Student: What are the two sequences?

Tutor: The target is eukaryotic translation initiation factor 6, eIF6, a protein best known for keeping the large ribosomal subunit from joining the small one too early. The binder is a 70-residue minibinder.

Target: MATRLQFENSCEIGVFSKLTNAYCLVAIGGSENFYSTFESELSGIIPVIKTSIGGTRIIGRLCAGNKNGLLLPHTTTDQELQHLRNSLPDGVVVQRIDERLSALGNCIACNDHVALTHTDLDKETEEMIADVLGVEVFRQTIAGNILVGSYCAISNTGGLVHPHTSIEDLDELSTLLQVPLVAGTVNRGSEVIGAGLTVNDWTAFTGSDTTATELSVIESVFKLREAQPTAIVDEMRKSLIDSYV

Starting binder: RRRKLRKVMKAFRRYRRGEITLKELLKIMKKAGFSGKAVYIFKKFIEENPNPSEDEVEAFLALLMKMMNQ

Predicted starting complex, target first:
């Protein structure tokens, strides 16, 4: 299920965090309540790692990652790089790259299989994305915007994209990503999906301004209700009914 | 398969006896080969049902293993 919270009165949870299926990064300088909310959902399952990137707290807009790896901008300090290498699971490749566009989280949207990228990324950066994240890479726009990581959020089960994305573009993107997509908002009408939301295959974190309707869309498109004990019991009940024919 | 289930049931009995924490039980599940999603669902099951029978836990783990194979 999705959780609503704030980072220092900000609802831009995807600015201050990055959630994957193997790890979760959270910005330094948050309240104890901010950290305890992530730990409550993730402790014992995947590590929650406090960090900065380039000495800043906007980590979710500066990095791109999935279960296989983590890409960091050239502004990442050696101490931050070493901290992340020491803290992340052994199977996660941590790579600082030379891309001129330092806001990698705004330029890249990925799951564990596919990445959408800003059209102007260097060719060498495209190759690094494919190699480090273990994904197929497509240069794309979201509703005409080249900052694809700002205007969508995706998992291995679904995606939420900019509300003005056409039906034709939704179908095309869904085909590339191999997941269902819905056009919508977070944080009470915000179009900047990647700034307001961080999500993986079983949970999501978003700002406290997110409405009940927006939260319901998040929980539906990312199939978060299926990651609950009741869904497992309901699947067993359906199987028993089918066997009585 | 049976080995995975038995390893986790042994750990669950230790958890019930207070010998390990829930966090430690979840880590044992992860090491035994349960996916992060499956471990998350089990965590929620324990939180919603703080004193389940051993038979209930074994049945629930078997369902999680079925889900993982889909």
């Amino acid at each position: 299920m999705a959780t609503r919270l704030q980072f220092e009165n900000s609802c831009e949870i995807g600015v201050f965090s990055k959630l994957t299926n193997a790890y979760c990064l959270v910005a330094i300088g948050g309240s104890e309540n901010f950290y305890s909310t992530f730990e409550s959902e993730l402790s014992g399952i995947i590590p929650v790692i406090k960090t900065s990137i380039g000495g800043t707290r906007i980590i979710g807009r500066l990095c791109a990652g999935n279960k296989n790896g983590l890409l960091l901008p050239h502004t990442t300090t050696d101490q931050e790089l070493q901290h992340l290498r020491n803290s992340l699971p052994d199977g996660v490749v941590v790579q600082r790259i030379d891309e001129r566009l330092s806001a990698l989280g705004n330029c890249i949207a990925c799951n564990d299989h596919v990445a959408l990228t800003h059209t102007d990324l260097d060719k060498e950066t495209e190759e690094m994305i494919a190699d480090v994240l273990g994904v197929e890479v497509f240069r794309q726009t979201i509703a005409g915007n080249i900052l694809v990581g700002s205007y969508c959020a995706i998992s291995n089960t679904g995606g939420l994209v900019h509300p003005h994305t056409s039906i034709e573009d939704l179908d095309e993107l869904s085909t590339l990503l191999q997941v269902p997509l819905v056009a919508g908002t977070v944080n009470r009408g915000s179009e900047v999906i990647g700034a307001g939301l961080t999500v993986n295959d079983w949970t999501a974190f978003t700002g406290s301004d997110t409405t009940a309707t927006e939260l319901s869309v998040i929980e539906s498109v990312f199939k978060l209700r299926e990651a609950q004990p009741t869904a497992i019991v309901d699947e067993m009940r359906k199987s028993l009914i089918d066997s009585y024919v | 398969r049976r080995r995975k289930l038995r390893k986790v049931m042994k750990a669950f009995r230790r958890y019930r006896r207070g010998e390990i924490t829930l966090k430690e039980l979840l880590k044992i599940m992860k090491k035994a080969g349960f996916s992060g999603k499956a471990v998350y669902i089990f965590k929620k099951f324990i939180e919603e049902n703080p004193n389940p029978s051993e038979d209930e836990v074994e049945a629930f783990l078997a369902l999680l293993m079925k889900m993982m194979n889909q």

Student: Where do they meet?

Tutor: On the target, the site combines a helix end at S40 and E41, the loop S43 to I45, the loop around W202, and a helix from E226 to M236. It is largely greasy, with acidic residues such as E41, E226 and E235 among the oily ones. The binder covers it with helices 2, 3 and 4. All of this is computed: the structures are predicted, and each verdict on binding comes from scoring those predicted interfaces, not from an experiment.

Student: Round 1 is K44I+F45Y, both on helix 3. In the starting design, K44 forms a salt bridge with the target's E41 and touches its P229, which F45 also contacts. Is the pair predicted to make this a weaker binder?

Tutor: Yes, much weaker. The model no longer settles on a docked arrangement, so there are no new contacts to read. Isoleucine has no charge to offer E41, which may be part of it, but the pair can't be split. The starting design stays the current lead.

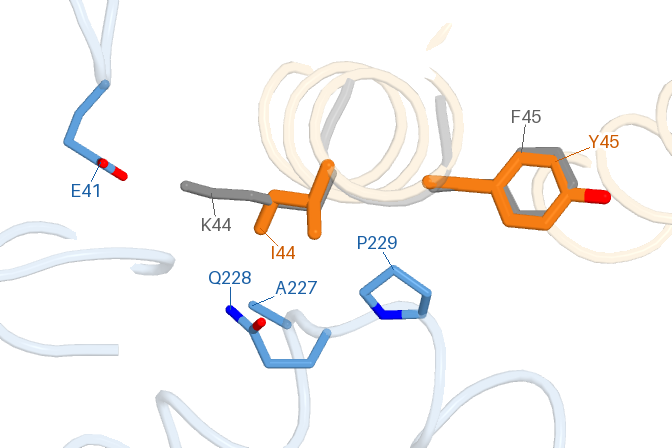
K44I+F45Y laid onto the earlier design's pose, near the target's E41, A227, Q228 and P229, with the old side chains gray, the new ones orange and the target's residues blue. In every panel, a dashed line is a polar contact in that particular model; the text counts only contacts that most of the models share.

Student: Round 2 is F45L alone, again where the ring meets P229. Can that be regarded as beneficial for engaging the target?

Tutor: No, the prediction calls it inconsequential. L45 still touches P229, probably because leucine is greasy too. The lead is unchanged.

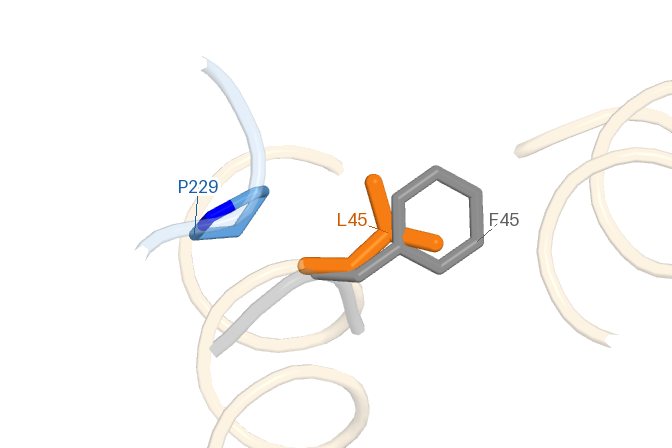
F45L beside the target's P229.

Student: Round 3 is M68Q, on helix 4. M68 has no steady contact with the target. Suppose someone swapped it in: would that be a predicted upgrade?

Tutor: No, a large downgrade. The predicted docking becomes uncertain, and the contacts don't explain why, since M68 wasn't holding anything on the target. The substitution is dropped.

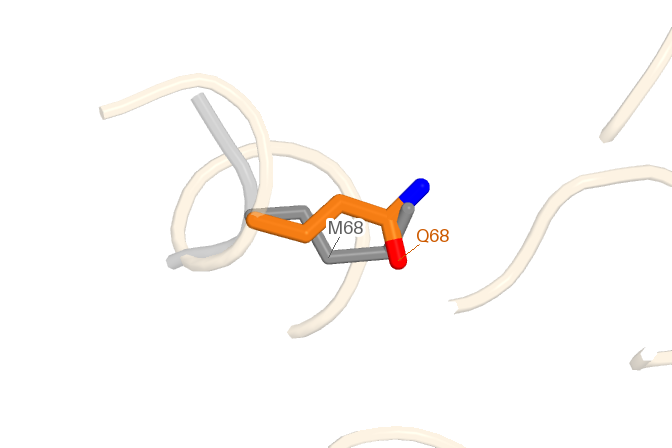
M68Q laid onto the earlier design's pose, with no target residue close enough to be drawn.

Student: Round 4 is K23I+K43L. K23, on helix 2, only grazes the target's S43 and G44, while the side chain of K43, on helix 3, hydrogen-bonds to the backbone of S40. What is the expected affinity change?

Tutor: A large decrease. No dependable interface is left in the model. Leucine can't make K43's hydrogen bond, a plausible cause, but K23I changed as well. The starting design still leads.

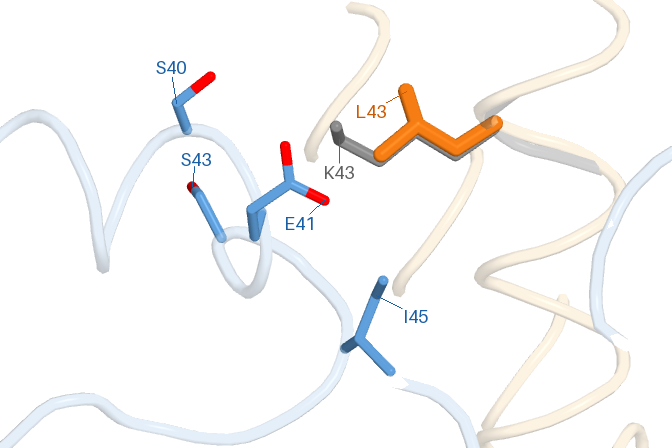
K43L laid onto the earlier design's pose, near the target's S40, E41, S43 and I45.

Student: Round 5 is K44P, on its own this time, at the lysine that pairs with E41 and touches P229. Is this variant predicted to bind less well than the running best?

Tutor: Yes, far less well. The predicted complex loses its definition. Proline, like isoleucine, carries no charge for E41, which probably matters. K44 stays.

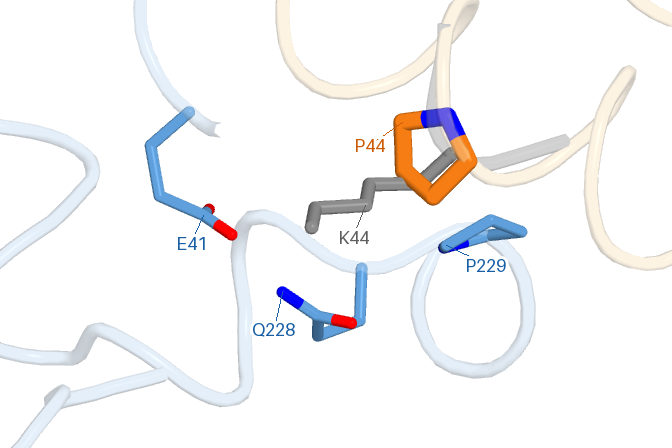
K44P laid onto the earlier design's pose, near the target's E41, Q228 and P229.

Student: Round 6 is K37E+L63V. K37, on helix 3, lies against the target's W202 and A227; L63, on helix 4, against I232 and M236. Does the pair make a weaker binder, by prediction?

Tutor: Yes, much weaker, again with no trustworthy docking. The target's E226 is near position 37, so a glutamate there may be repelled. L63V could share the blame. Neither is kept.

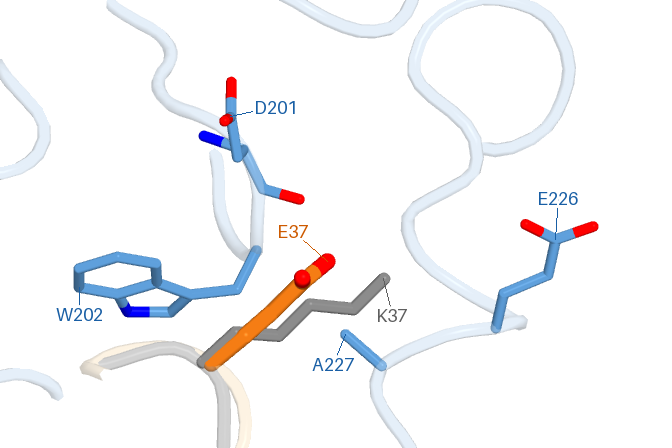
K37E laid onto the earlier design's pose, near the target's D201, W202, E226 and A227.

Student: Round 7 is K30V, on helix 2. K30's side chain hydrogen-bonds to the backbone of the target's I45. Can losing that be beneficial?

Tutor: Yes, it is predicted to be beneficial. V30 now rests against I45 itself, and the backbone of the binder's K27 gains a hydrogen bond with the backbone of G44. A likely reason is that a greasy side chain suits a greasy isoleucine. The starting design plus K30V becomes the current lead.

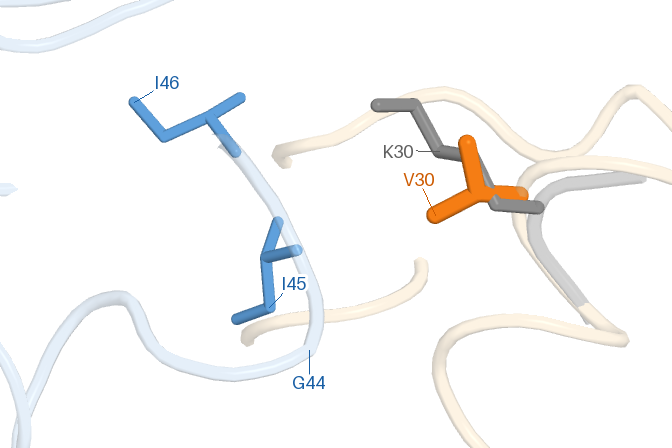
K30V near the target's G44, I45 and I46.

Student: Round 8 is V39R, on helix 3, where V39 also touches the target's I45. Would that be an upgrade?

Tutor: No, a downgrade, by prediction. R39's side chain does hydrogen-bond to the backbone of I45, and F45 picks up V233. But K27 loses its contacts with G44, and V30 loses I45. A bulky, charged arginine probably fits this oily spot poorly. The K30V design remains the lead.

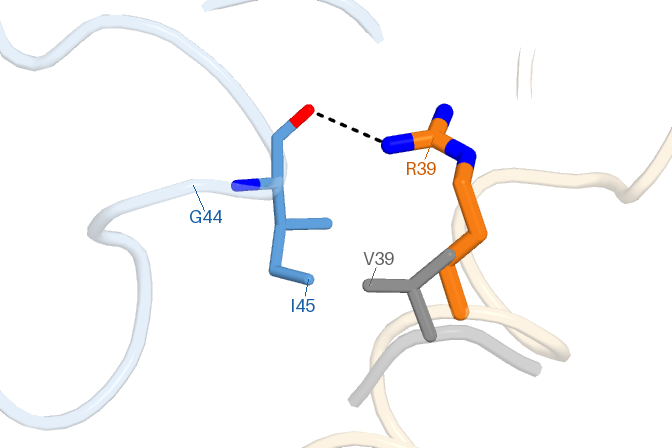
V39R near the target's G44 and I45.

Student: Round 9 is K44E+F60Y. K44 still pairs with E41 and touches P229; F60, on helix 4, sits on P229 and I232. What affinity change is expected?

Tutor: A large decrease, with no clear docked pose predicted. Glutamate facing the target's E41 sets like charge against like, a reasonable suspect, though F60Y was never tested apart from it. Both are discarded.

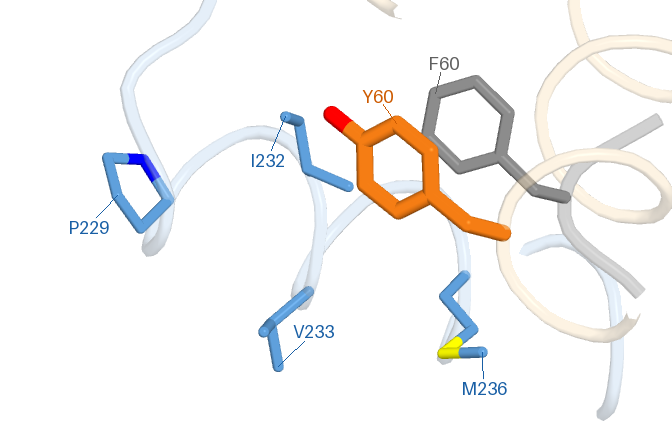
F60Y near the target's P229, I232, V233 and M236.

Student: Round 10 is K43L without K23I, so only the hydrogen bond to the backbone of S40 is at stake. Does it bind less well than the running best?

Tutor: Yes, far less well in the prediction, and the docking is lost once more. So K43L is enough to do this harm by itself, presumably because leucine has no polar group to hydrogen-bond with. K43 is retained.

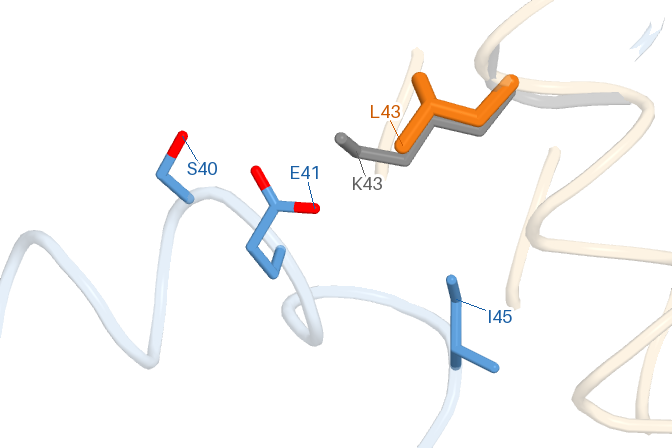
K43L laid onto the earlier design's pose, near the target's S40, E41 and I45.

Student: Round 11 is K27L+F45Y. K27 touches G44 and bonds to it backbone to backbone; F45 touches P229. Is this a weaker binder?

Tutor: Yes, it is predicted to be weaker, though the complex still docks. L27 keeps its touch on G44 but not the backbone hydrogen bond, Y45 stays on P229, and F60 lets go of I232. Those losses fit the result, but they can't be assigned to one substitution. The lead stands.

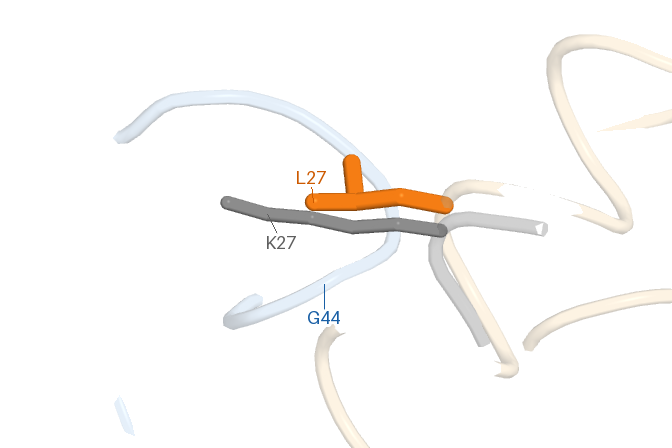
K27L beside the target's G44.

Student: Round 12 is L64R, on helix 4, where L64 rests on the target's I232. With acidic residues nearby, can an arginine be beneficial?

Tutor: No, the prediction is detrimental. R64 does form a salt bridge with E235, and K37 gains one with E226. Yet L64's contact with I232 goes, and K44 and F60 both come away from P229. The new charge pairs apparently don't repay the lost greasy contact. L64 stays.

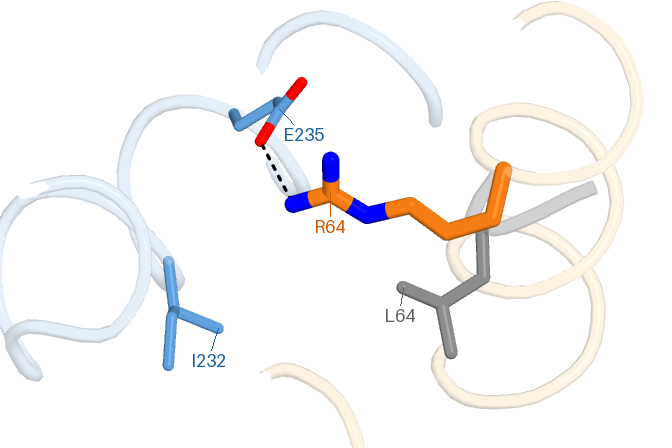
L64R near the target's I232 and E235.

Student: Round 13 is Y40R, on helix 3. Y40 hydrogen-bonds to E41 and lies against I45 and W202. Would arginine be an upgrade?

Tutor: No, a severe downgrade, by prediction, with no reliable pose. Arginine could be drawn to E41, but it has no aromatic ring to set against W202 and I45, which may be the greater loss. Y40 is kept.

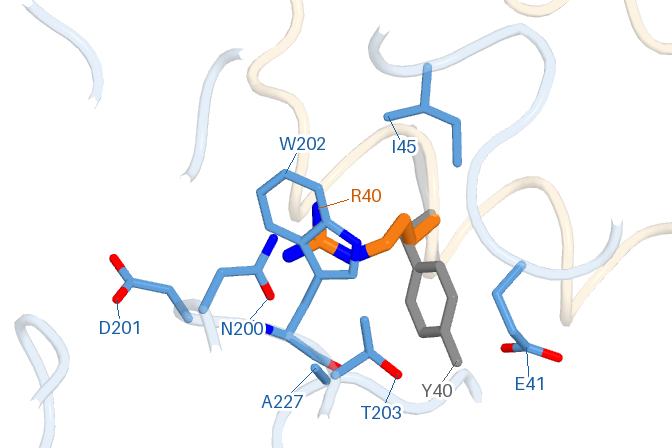
Y40R laid onto the earlier design's pose, near the target's E41, I45, N200, D201, W202, T203 and A227.

Student: Round 14 is K37W+K43T. K37 touches W202 and A227, and K43 holds the backbone of S40. What is the expected affinity change?

Tutor: A large decrease, and the predicted interface dissolves. Threonine is polar but much shorter than lysine, so it may not reach S40. K37W may contribute too. The K30V design still leads.

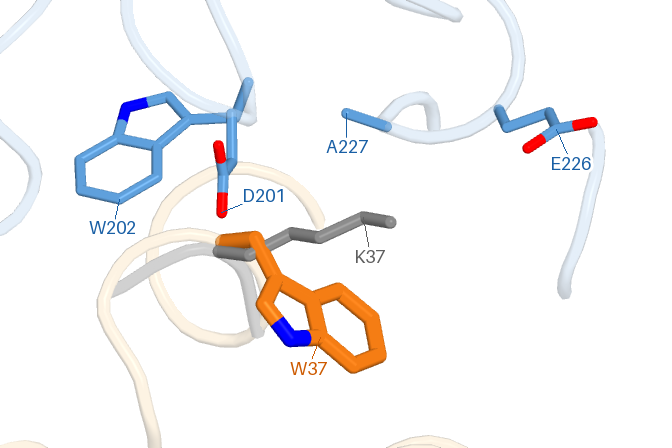
K37W laid onto the earlier design's pose, near the target's D201, W202, E226 and A227.

Student: Round 15 is T21S+F45H. T21 sits in a loop with no steady target contact, and F45 is on P229. Does this variant bind less well than the running best?

Tutor: No, it is predicted to bind better. H45 still touches P229, S21 still touches nothing steadily, and F60 gains M236. Histidine keeps a flat ring for the proline, which may help, but the pair was only tried together. Both join K30V in the new lead.

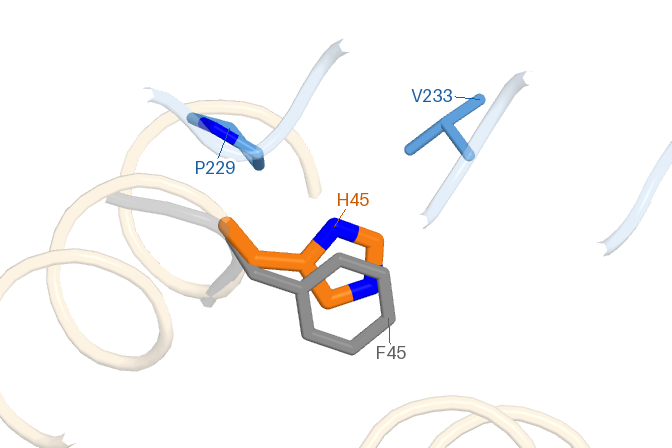
F45H near the target's P229 and V233.

Student: Round 16 is G36P+E48Q, both on helix 3. G36 lies close to the target's I45 and W202 without much contact, and E48 is only loosely near P229. Is the result a weaker binder?

Tutor: No, predicted binding is essentially unchanged. P36 settles against I46 and W202, and F60 adds V233, but I41 loses Q228. Q48 remains peripheral. Gains and losses may simply offset each other. The pair is not carried forward.

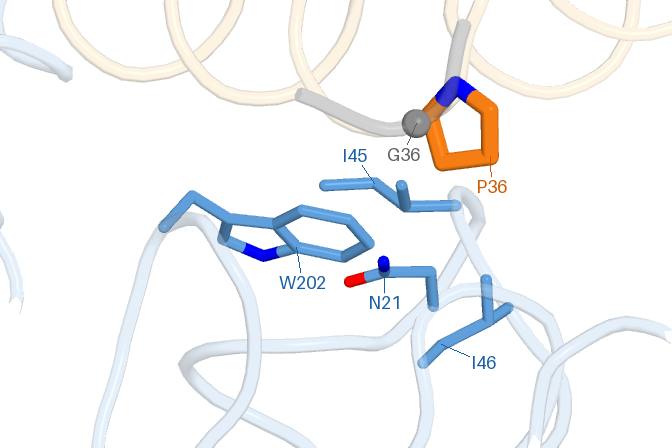
G36P near the target's N21, I45, I46 and W202.

Student: So which design is the overall best?

Tutor: The lead from round 15: the starting design with T21S, K30V and F45H. It is predicted to bind better than the start, with a confidently modelled interface.

Final binder: RRRKLRKVMKAFRRYRRGEISLKELLKIMVKAGFSGKAVYIFKKHIEENPNPSEDEVEAFLALLMKMMNQ

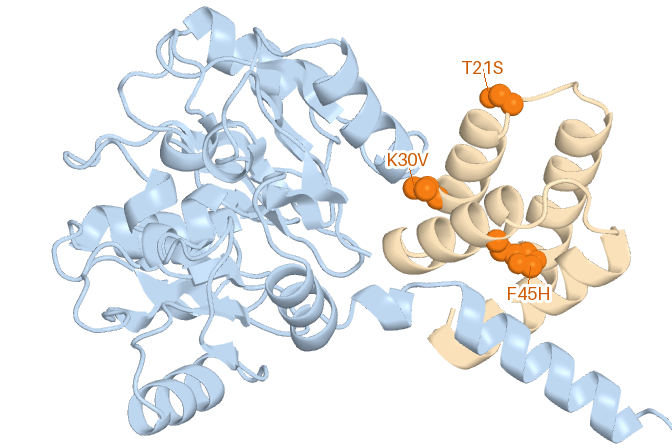
The whole final complex, target pale blue and binder pale orange, with the side chains that differ from the start as orange spheres.

Student: What does this target want from a binder?

Tutor: The predictions favor three things. First, greasy side chains on the oily patches: V30 and V39 against I45, and I41, F60, L63, L64 and M67 along the helix from A227 to M236. Arginine at 39 or 64 costs predicted binding even though it finds a polar partner.

Second, a few exact polar contacts at the rim. K43 should stay a lysine for the backbone of S40, since leucine alone is ruinous there. K44 should keep its positive charge for E41: proline alone fails badly, and isoleucine and glutamate fail in pairs.

Third, an aromatic residue at 40, where tyrosine serves both E41 and W202 and arginine does not.

Student: And the less certain positions?

Tutor: Position 45 needs something that rests on P229. Leucine matches phenylalanine, histidine appears in a winning pair, and tyrosine only in losing ones. K37 is best left alone, though glutamate and tryptophan were tried only alongside other changes. So is M68, whose loss is costly for reasons the contacts don't show.